# A nanobody against the helical face of a TetR family regulator

A lone tyrosine stood out in the target site, the only aromatic residue on a helical surface rich in glutamate. The target was a TetR family transcriptional regulator from Actinomycetes, possibly a single domain of it, and the binder was a nanobody of 125 residues. All structures and changes in binding described here came from computation, not experiment.

Target sequence: MPQVLKEEVRESLVAAASQIFMERGFSGARLTDIADTAGVSTGLVYSYFKNKEELFQAVIAPLPPDFEAVAQAEEALETGSPLEKYQTAAAEYIENILKYHREFVILMDKSHGTPYADTKSRMVQSVQAHIERELTRNKKKSYPKVLPHILASNFVSGLLEVARHYENVTQAQELLSLIISCYYEGVNSL

Starting nanobody: EVQLVESGGGLVEAGGSLRLSCVASGLTPAIGMMAWFRQVPGQEREFVSHIQRFGGSTYYADSVKGRFTISRDNAKNAMYLQMNELKPDDTAVYYCAASYLVTRSGTREENYPFWGQGTQVTVSS

Computed backbone of the complex, before any changes:
Amino acid sequence: MPQVLKEEVRESLVAAASQIFMERGFSGARLTDIADTAGVSTGLVYSYFKNKEELFQAVIAPLPPDFEAVAQAEEALETGSPLEKYQTAAAEYIENILKYHREFVILMDKSHGTPYADTKSRMVQSVQAHIERELTRNKKKSYPKVLPHILASNFVSGLLEVARHYENVTQAQELLSLIISCYYEGVNSL
Amino acid sequence: EVQLVESGGGLVEAGGSLRLSCVASGLTPAIGMMAWFRQVPGQEREFVSHIQRFGGSTYYADSVKGRFTISRDNAKNAMYLQMNELKPDDTAVYYCAASYLVTRSGTREENYPFWGQGTQVTVSS
């Protein structure tokens, strides 16, 4: 019997998958549980998605591209210093991640067993590289080599905590701005 | 949330100077960018200048470059606009604006959720 693909069924499957991935992670999620949650057969799930990984990709699809892509777009702008362009790109990227905060938590905390499992460590490395450049440019003292990594890890963990405790966009922006303030005040005191 | 109060407006002769102040209250450590805009009745608000909290980065509209200086005192939660060599064309209501995060375009009013009530600057010939 030919199956007609319906957007409302696809959306229901993605929503059910999001719930199951949040509760059990990618590795612990079963397509049968997702199908049951969506109120459909497991066979119908395969009409929309080839496998669990394709469904995971659909769940996280609303998240923005990685920071490097956003930063490249900002570099094309005609105005602003390199630092201003980086800060603007970082702020826009983070603001978009907070818009899709649930999907961000799934990607960062629940992606073991997918090609995305190293996303958190890659984000830490990107932030670490920025901190290394800023410390070299703005400070005359040398610091232990691990310090930029620690600061980057703290910032990424803070961002993830803001996403986990998200209530509304204003509250999330307030919290993140305070975390950024703590970071700069602390670094400036070194 | 953040509240902003401007002061320092007044009447001044062309060529004179004024210093505007904007004092922030509320969740002030969260403010990442502050700006000055101005508005002539019947016209859209015009960007004047902005300043980022960290790094001290400033930016000015071409019409005020070299005459106006923006500064910020984070300990006092205040932003200032020193306006020198004032012209009749500078006559407007001046508004303080703020946002939590640095935005892609700090020159557009849509990127600032917090606004003061404004202070009148009048420059006579």

Residues are numbered sequentially along each chain, not by an antibody scheme. Each round mutated the nanobody and compared it with the parent sequence, the best design up to that point. Mutated residues are therefore always the nanobody's, and the partners they touched are the target's.

## CDR3 and the helices opposite it

The first round changed proline 113 to glutamine in CDR3. The starting design had no reliable pose, so the proline had no assignable contacts. The mutation was computed to be favorable and entered the parent sequence. Gln113 hydrogen bonded to Gln173, which may have helped settle the loop, since a proline side chain cannot form such a bond.

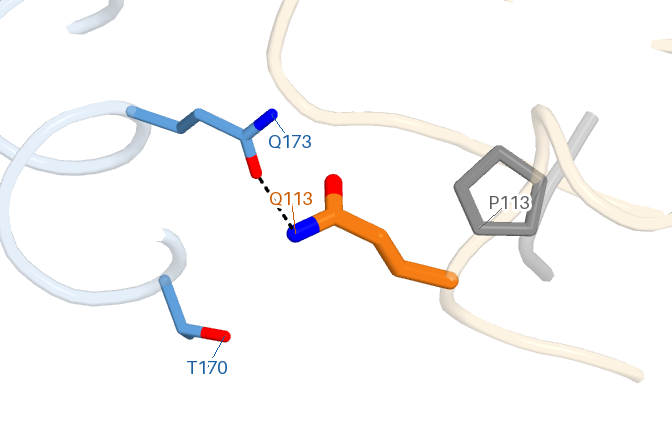
Proline 113 to glutamine beside Thr170 and Gln173, with the old side chain in gray, the new one in orange and target residues in blue. In every panel, a dashed line is a polar contact in that particular model; the text goes by what most predictions agree on, which may be fewer bonds.

Next came threonine 103 to tryptophan, at a CDR3 position that only grazed Ala91 and Glu95. By the model, this variant was much less likely to bind. It could not be placed reliably, perhaps because the loop, as then arranged, could not accommodate an indole ring.

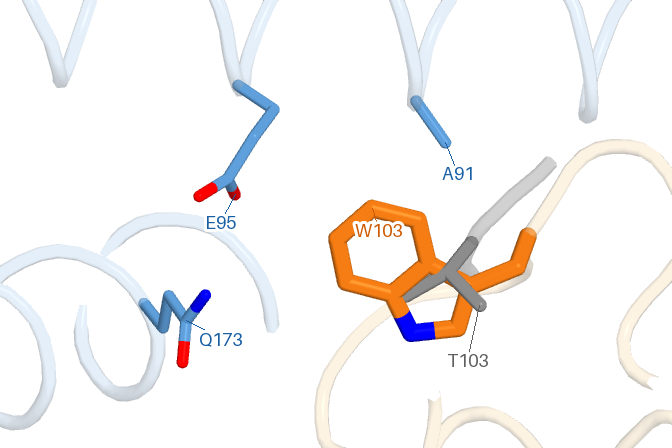
Threonine 103 to tryptophan, with Ala91, Glu95 and Gln173.

The third round changed tyrosine 100 to threonine. This CDR3 tyrosine lay against Gln173 and Glu174, hydrogen bonded to Glu174 and made a backbone hydrogen bond with Ser177. Its replacement was computed to be strongly unfavorable, and no dependable pose remained. Threonine retains a hydroxyl but probably lacked the necessary reach and packing surface.

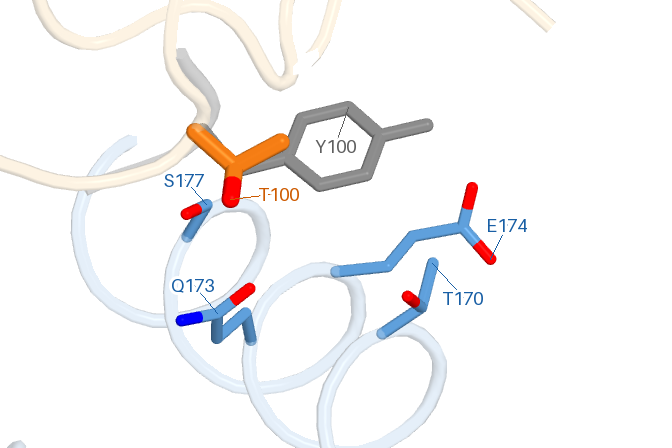
Tyrosine 100 to threonine, overlaid on the parent's pose near Gln173, Glu174 and Ser177.

## CDR2 and the CDR3 positions nearby

In CDR2, arginine 53 to lysine altered a residue that formed a salt bridge with Glu185. The mutation was computed to be about neutral, and arginine stayed. Lys53 kept the salt bridge and hydrogen bonded to Ser181, suggesting that either long, positive side chain could serve.

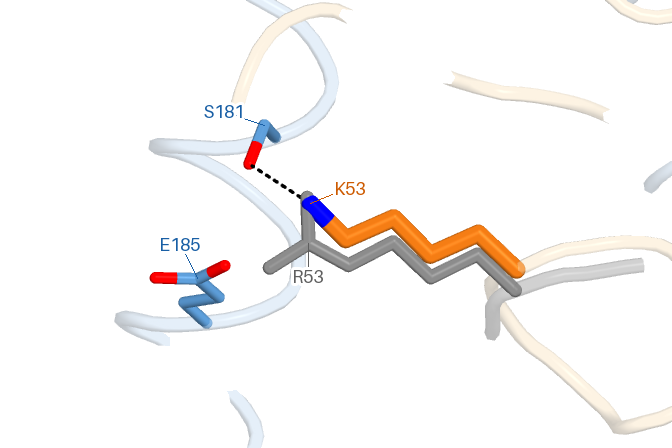
Arginine 53 to lysine, with Ser181 and Glu185.

Threonine 103 to tyrosine returned to the light contact with Ala91 and Glu95. The model made this variant far less likely to bind. No reliable pose emerged, again consistent with a poor fit for a bulky ring in this version of the loop.

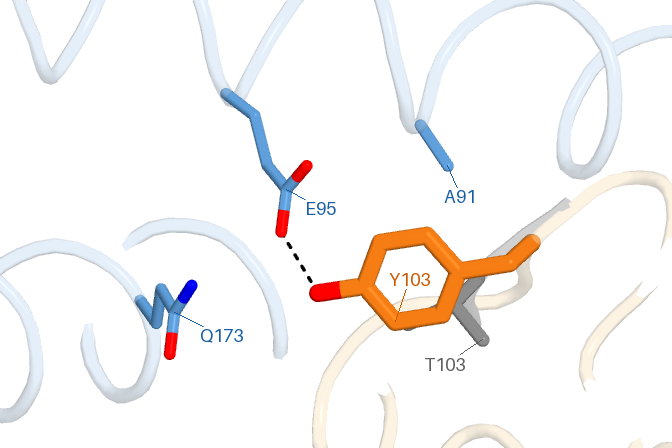
Threonine 103 to tyrosine, with Ala91, Glu95 and Gln173.

Round six combined tyrosine 100 to arginine with leucine 101 to phenylalanine. The tyrosine supplied the hydrogen bond to Glu174, while the leucine rested on Gln173, Leu176 and Ser177. The pair was computed to be highly unfavorable, leaving the pose unresolved. A positive charge near Glu174 did not suffice here, although neither mutation could be blamed alone.

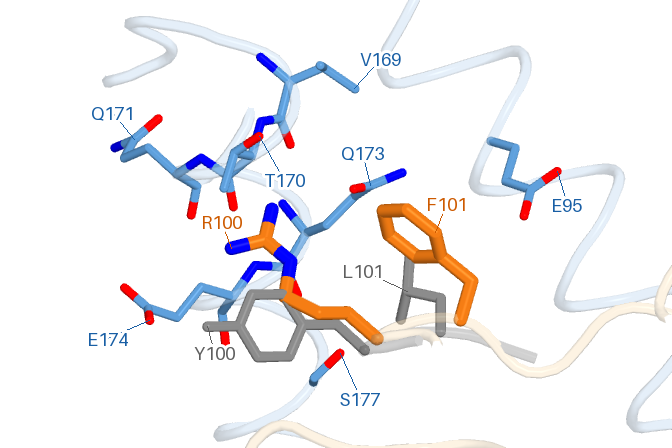
Tyrosine 100 to arginine and leucine 101 to phenylalanine, overlaid on the parent's pose near Gln173, Glu174 and Ser177.

Phenylalanine 54 to tyrosine was then paired with threonine 103 to serine. The CDR2 phenylalanine packed against Ser181, Tyr184 and Glu185 and made a backbone hydrogen bond with Gln87; the threonine brushed Ala91 and Glu95. By the model, binding was about as likely as before, and the parent sequence was retained. Tyr54 preserved the ring's contacts and added hydrogen bonds to Ser181 and Glu185, whereas Ser103 had no stable partner. The two effects may have been small or may have cancelled.

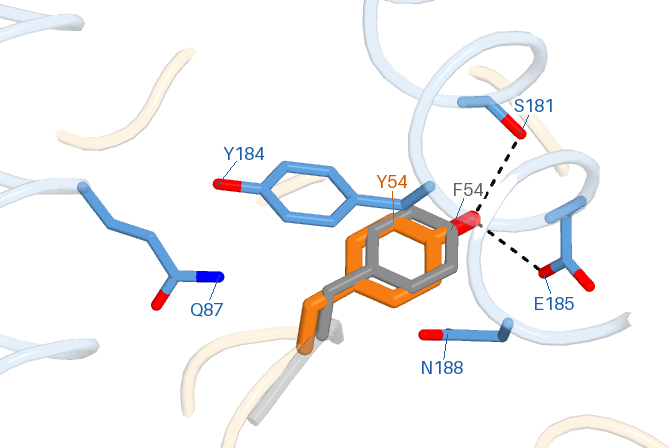
Phenylalanine 54 to tyrosine, with Gln87, Ser181, Tyr184 and Glu185.

Round eight made threonine 103 to leucine, beside Ala91 and Glu95, and glutamine 113 to tyrosine, at the hydrogen bond to Gln173. Together they were computed to be unfavorable. The nanobody had no trustworthy placement, which could reflect added bulk at either position or loss of the glutamine's bond.

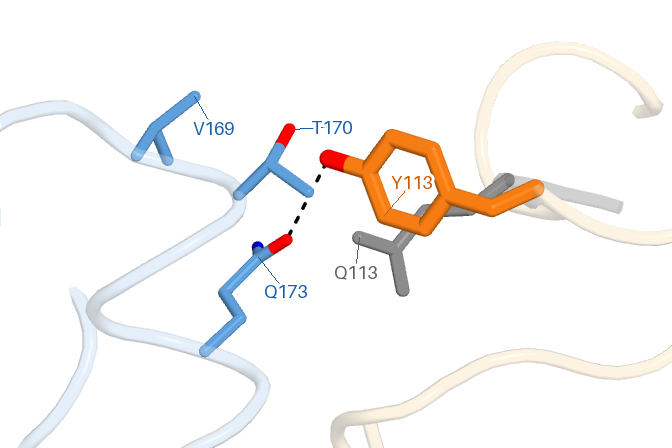
Glutamine 113 to tyrosine, with Val169, Thr170 and Gln173.

## The middle of CDR3 and the CDR1 contact

Serine 105 to proline changed a CDR3 residue with no persistent target contact. This variant was more likely to bind, by the model, and became the parent sequence. Pro105 only brushed Thr88, but the interface shifted around it. The nanobody's Leu101 gained a backbone hydrogen bond with Ser177 and packing on Ser181, and its Val102 reached Ile94. Meanwhile, its Phe54 lost the bond to Gln87 and its Ser57 let go of Glu84. Proline restricts the backbone, so the benefit plausibly came from loop shape.

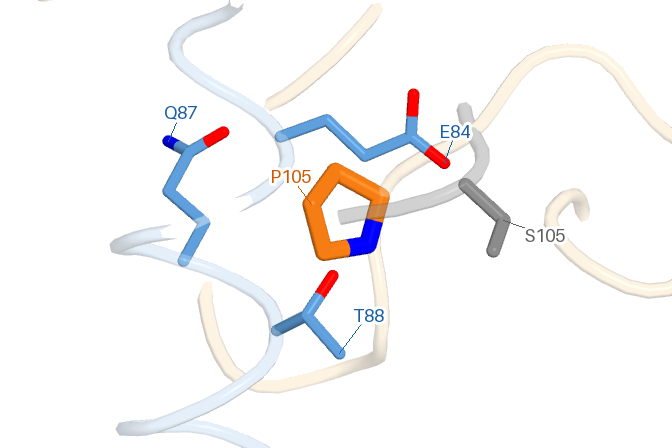
Serine 105 to proline, with the earlier nanobody overlaid on the new pose near Glu84, Gln87 and Thr88.

In CDR1, proline 29 to isoleucine replaced a residue whose backbone hydrogen bonded to Ser181. The change was computed to be very unfavorable and gave no credible pose. The proline ring may have been holding the backbone in position for that bond.

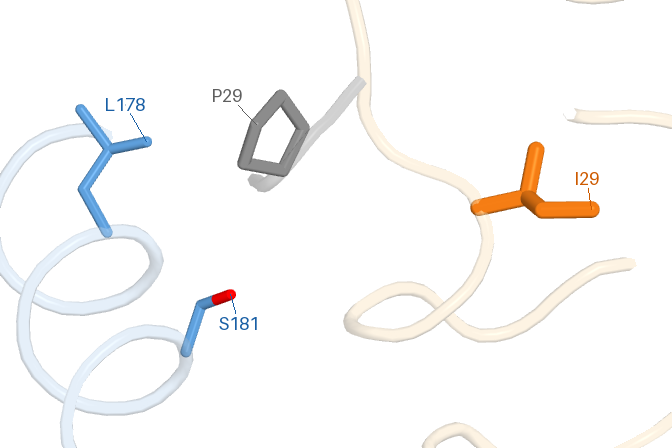
Proline 29 to isoleucine, overlaid on the parent's pose near Leu178 and Ser181.

Arginine 104 to tyrosine removed a CDR3 side chain that packed against Glu92 and formed a salt bridge with it. The model rated the variant less likely to bind. Tyr104 lay on Thr88 instead. Elsewhere in the nanobody, Leu101 moved from Ser177 and Ser181 toward Gln173 and Leu176, Arg53 lost a hydrogen bond to Ser181, and Ala30 gained a backbone bond to Ser177. A neutral ring apparently could not replace the charge pairing.

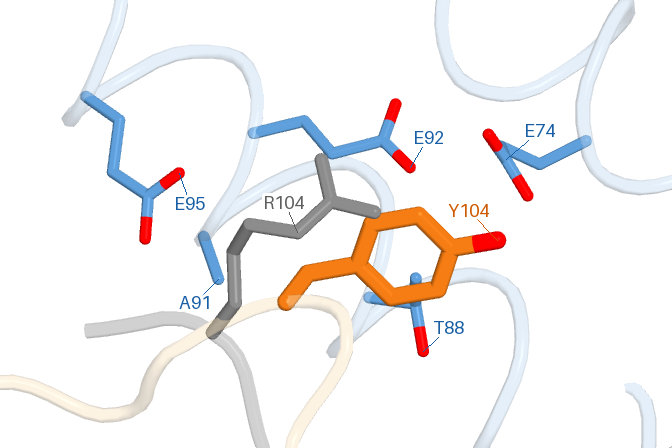
Arginine 104 to tyrosine, with Thr88, Ala91, Glu92 and Glu95.

Round twelve tried proline 105 to glutamate, at the slight contact with Thr88. It was computed to be unfavorable. Glu105 found no lasting partner, and the contacts that the nanobody's Leu101 and Val102 had gained with the proline disappeared, although its Ala30 and Tyr100 made backbone bonds to Ser177. This reversal supported a structural role for proline; negative charge near an acidic surface may also have mattered.

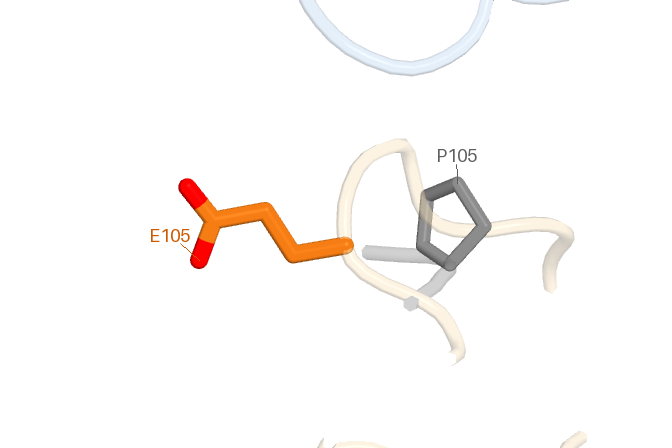
Proline 105 to glutamate, with the parent overlaid on the new pose and no target residue close enough to be drawn.

## The surface around the target's Gln173 and Glu174

Tyrosine 100 to serine shortened a side chain that now packed on Thr170, Gln173 and Glu174 and still hydrogen bonded to Glu174. Binding became much less likely, by the model. Ser100 merely skimmed Ser177, and the nanobody also lost contacts from Ala30 to Leu178, Phe54 to Glu185 and Val102 to Ser177. Losses across all three loops suggested that the tyrosine helped seat the whole nanobody.

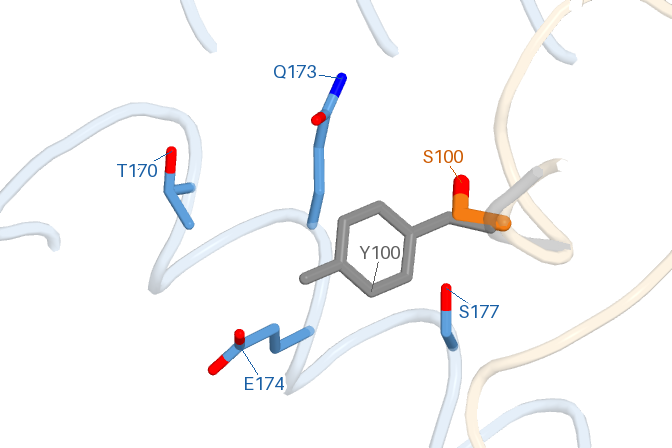
Tyrosine 100 to serine, with Thr170, Gln173, Glu174 and Ser177.

Tyrosine 100 to phenylalanine, which removed the hydroxyl facing Glu174, was tested with glycine 106 to asparagine, at a position without steady contacts. The combination was computed to be markedly unfavorable and could not be positioned with confidence. Either the missing hydroxyl or the loss of glycine's flexibility could have been responsible.

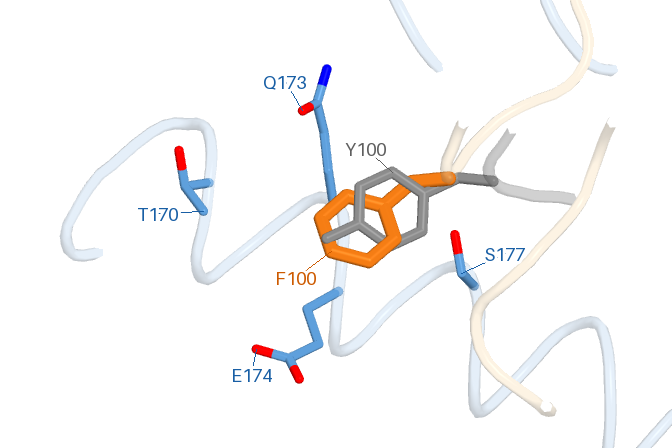
Tyrosine 100 to phenylalanine, with Thr170, Gln173, Glu174 and Ser177.

Round fifteen joined serine 99 to alanine with threonine 103 to tryptophan. The serine had no regular partner, and the threonine by now rested on Gln173. The pair was computed to be favorable, and both were carried forward. Ala99 remained without a partner, while Trp103 packed on Gln173. The nanobody's framework Glu1 gained a backbone hydrogen bond with Glu174, and its Val102 lost contact with Ile180. Tryptophan had fared badly in round two, so Pro105, Ala99 or both may have made the loop receptive to it. Neither new mutation could be credited separately.

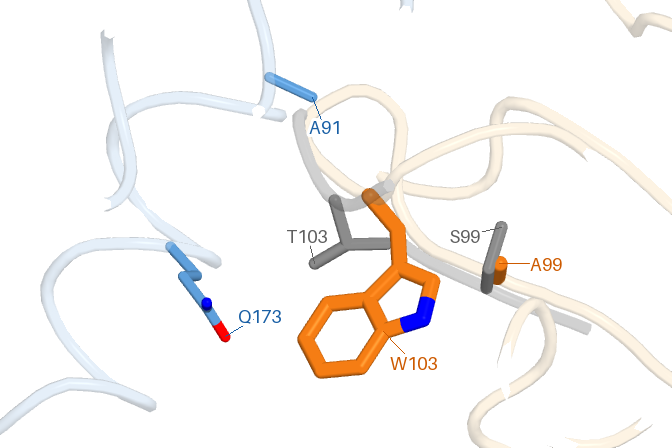
Serine 99 to alanine and threonine 103 to tryptophan, with Ala91 and Gln173.

Alanine 99 to glycine was next combined with arginine 104 to serine. The alanine made no consistent contact, whereas the arginine formed salt bridges with Glu92 and Glu95. By the model, the variant was far less likely to bind, and its pose was uncertain. Loss of the charge was a plausible cause, as in round eleven, though glycine might also have loosened the loop.

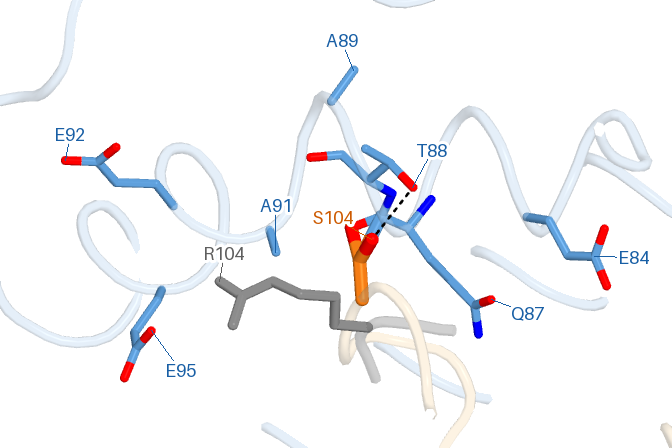
Arginine 104 to serine, with Thr88, Ala91, Glu92 and Glu95.

Alanine 30 to glutamine and tryptophan 103 to glutamine replaced residues that packed on Leu178 and Gln173, respectively. These mutations were computed to be strongly unfavorable, with no reliable pose. Crowding a small nonpolar contact in CDR1 and removing the indole surface were both possible explanations.

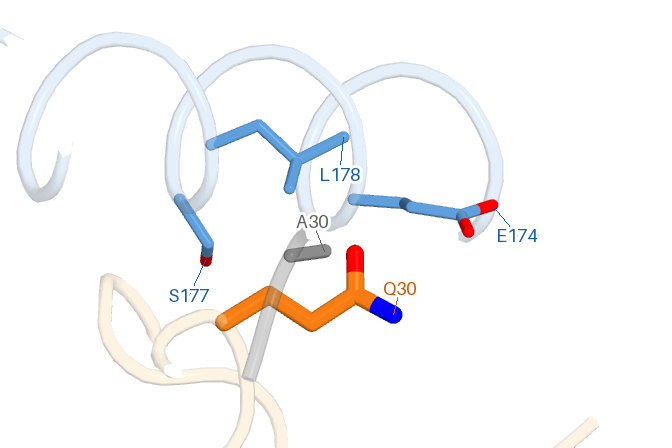
Alanine 30 to glutamine, with Glu174, Ser177 and Leu178.

## The interface as a whole

The best design was that of round fifteen, carrying Ala99, Trp103, Pro105 and Gln113. By the model it was far more likely to bind than the starting nanobody, although its interface was predicted with only moderate confidence.

Final nanobody: EVQLVESGGGLVEAGGSLRLSCVASGLTPAIGMMAWFRQVPGQEREFVSHIQRFGGSTYYADSVKGRFTISRDNAKNAMYLQMNELKPDDTAVYYCAAAYLVWRPGTREENYQFWGQGTQVTVSS

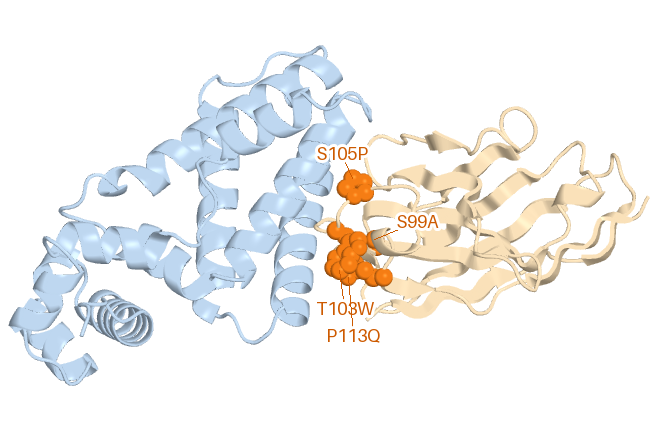
The final complex, with the target in pale blue, the nanobody in pale orange and side chains that differ from the start as orange spheres.

The predictions favored positive side chains opposite the target's glutamates: arginine at nanobody position 104 for Glu92 and Glu95, and arginine or lysine at 53 for Glu185. They favored tyrosine at 100, which offered Glu174 both a ring and a hydroxyl, and an aromatic at 54 against Tyr184. Between these points, the nanobody's nonpolar Leu27, Ala30, Leu101 and Val102 covered the helix bearing Leu176, Leu178 and Ile180, while its backbone hydrogen bonded to Ser177 and Ser181.

Loop shape appeared to matter too. The model preferred proline at nanobody positions 29 and 105, and accepted tryptophan at 103 only alongside Ala99 and Pro105. Glutamine at 113 helped early, although its bond to Gln173 was not among the final contacts. The predictions argued against replacing Tyr100, removing the charge at 104, exchanging either proline, or enlarging position 103 without that supporting loop.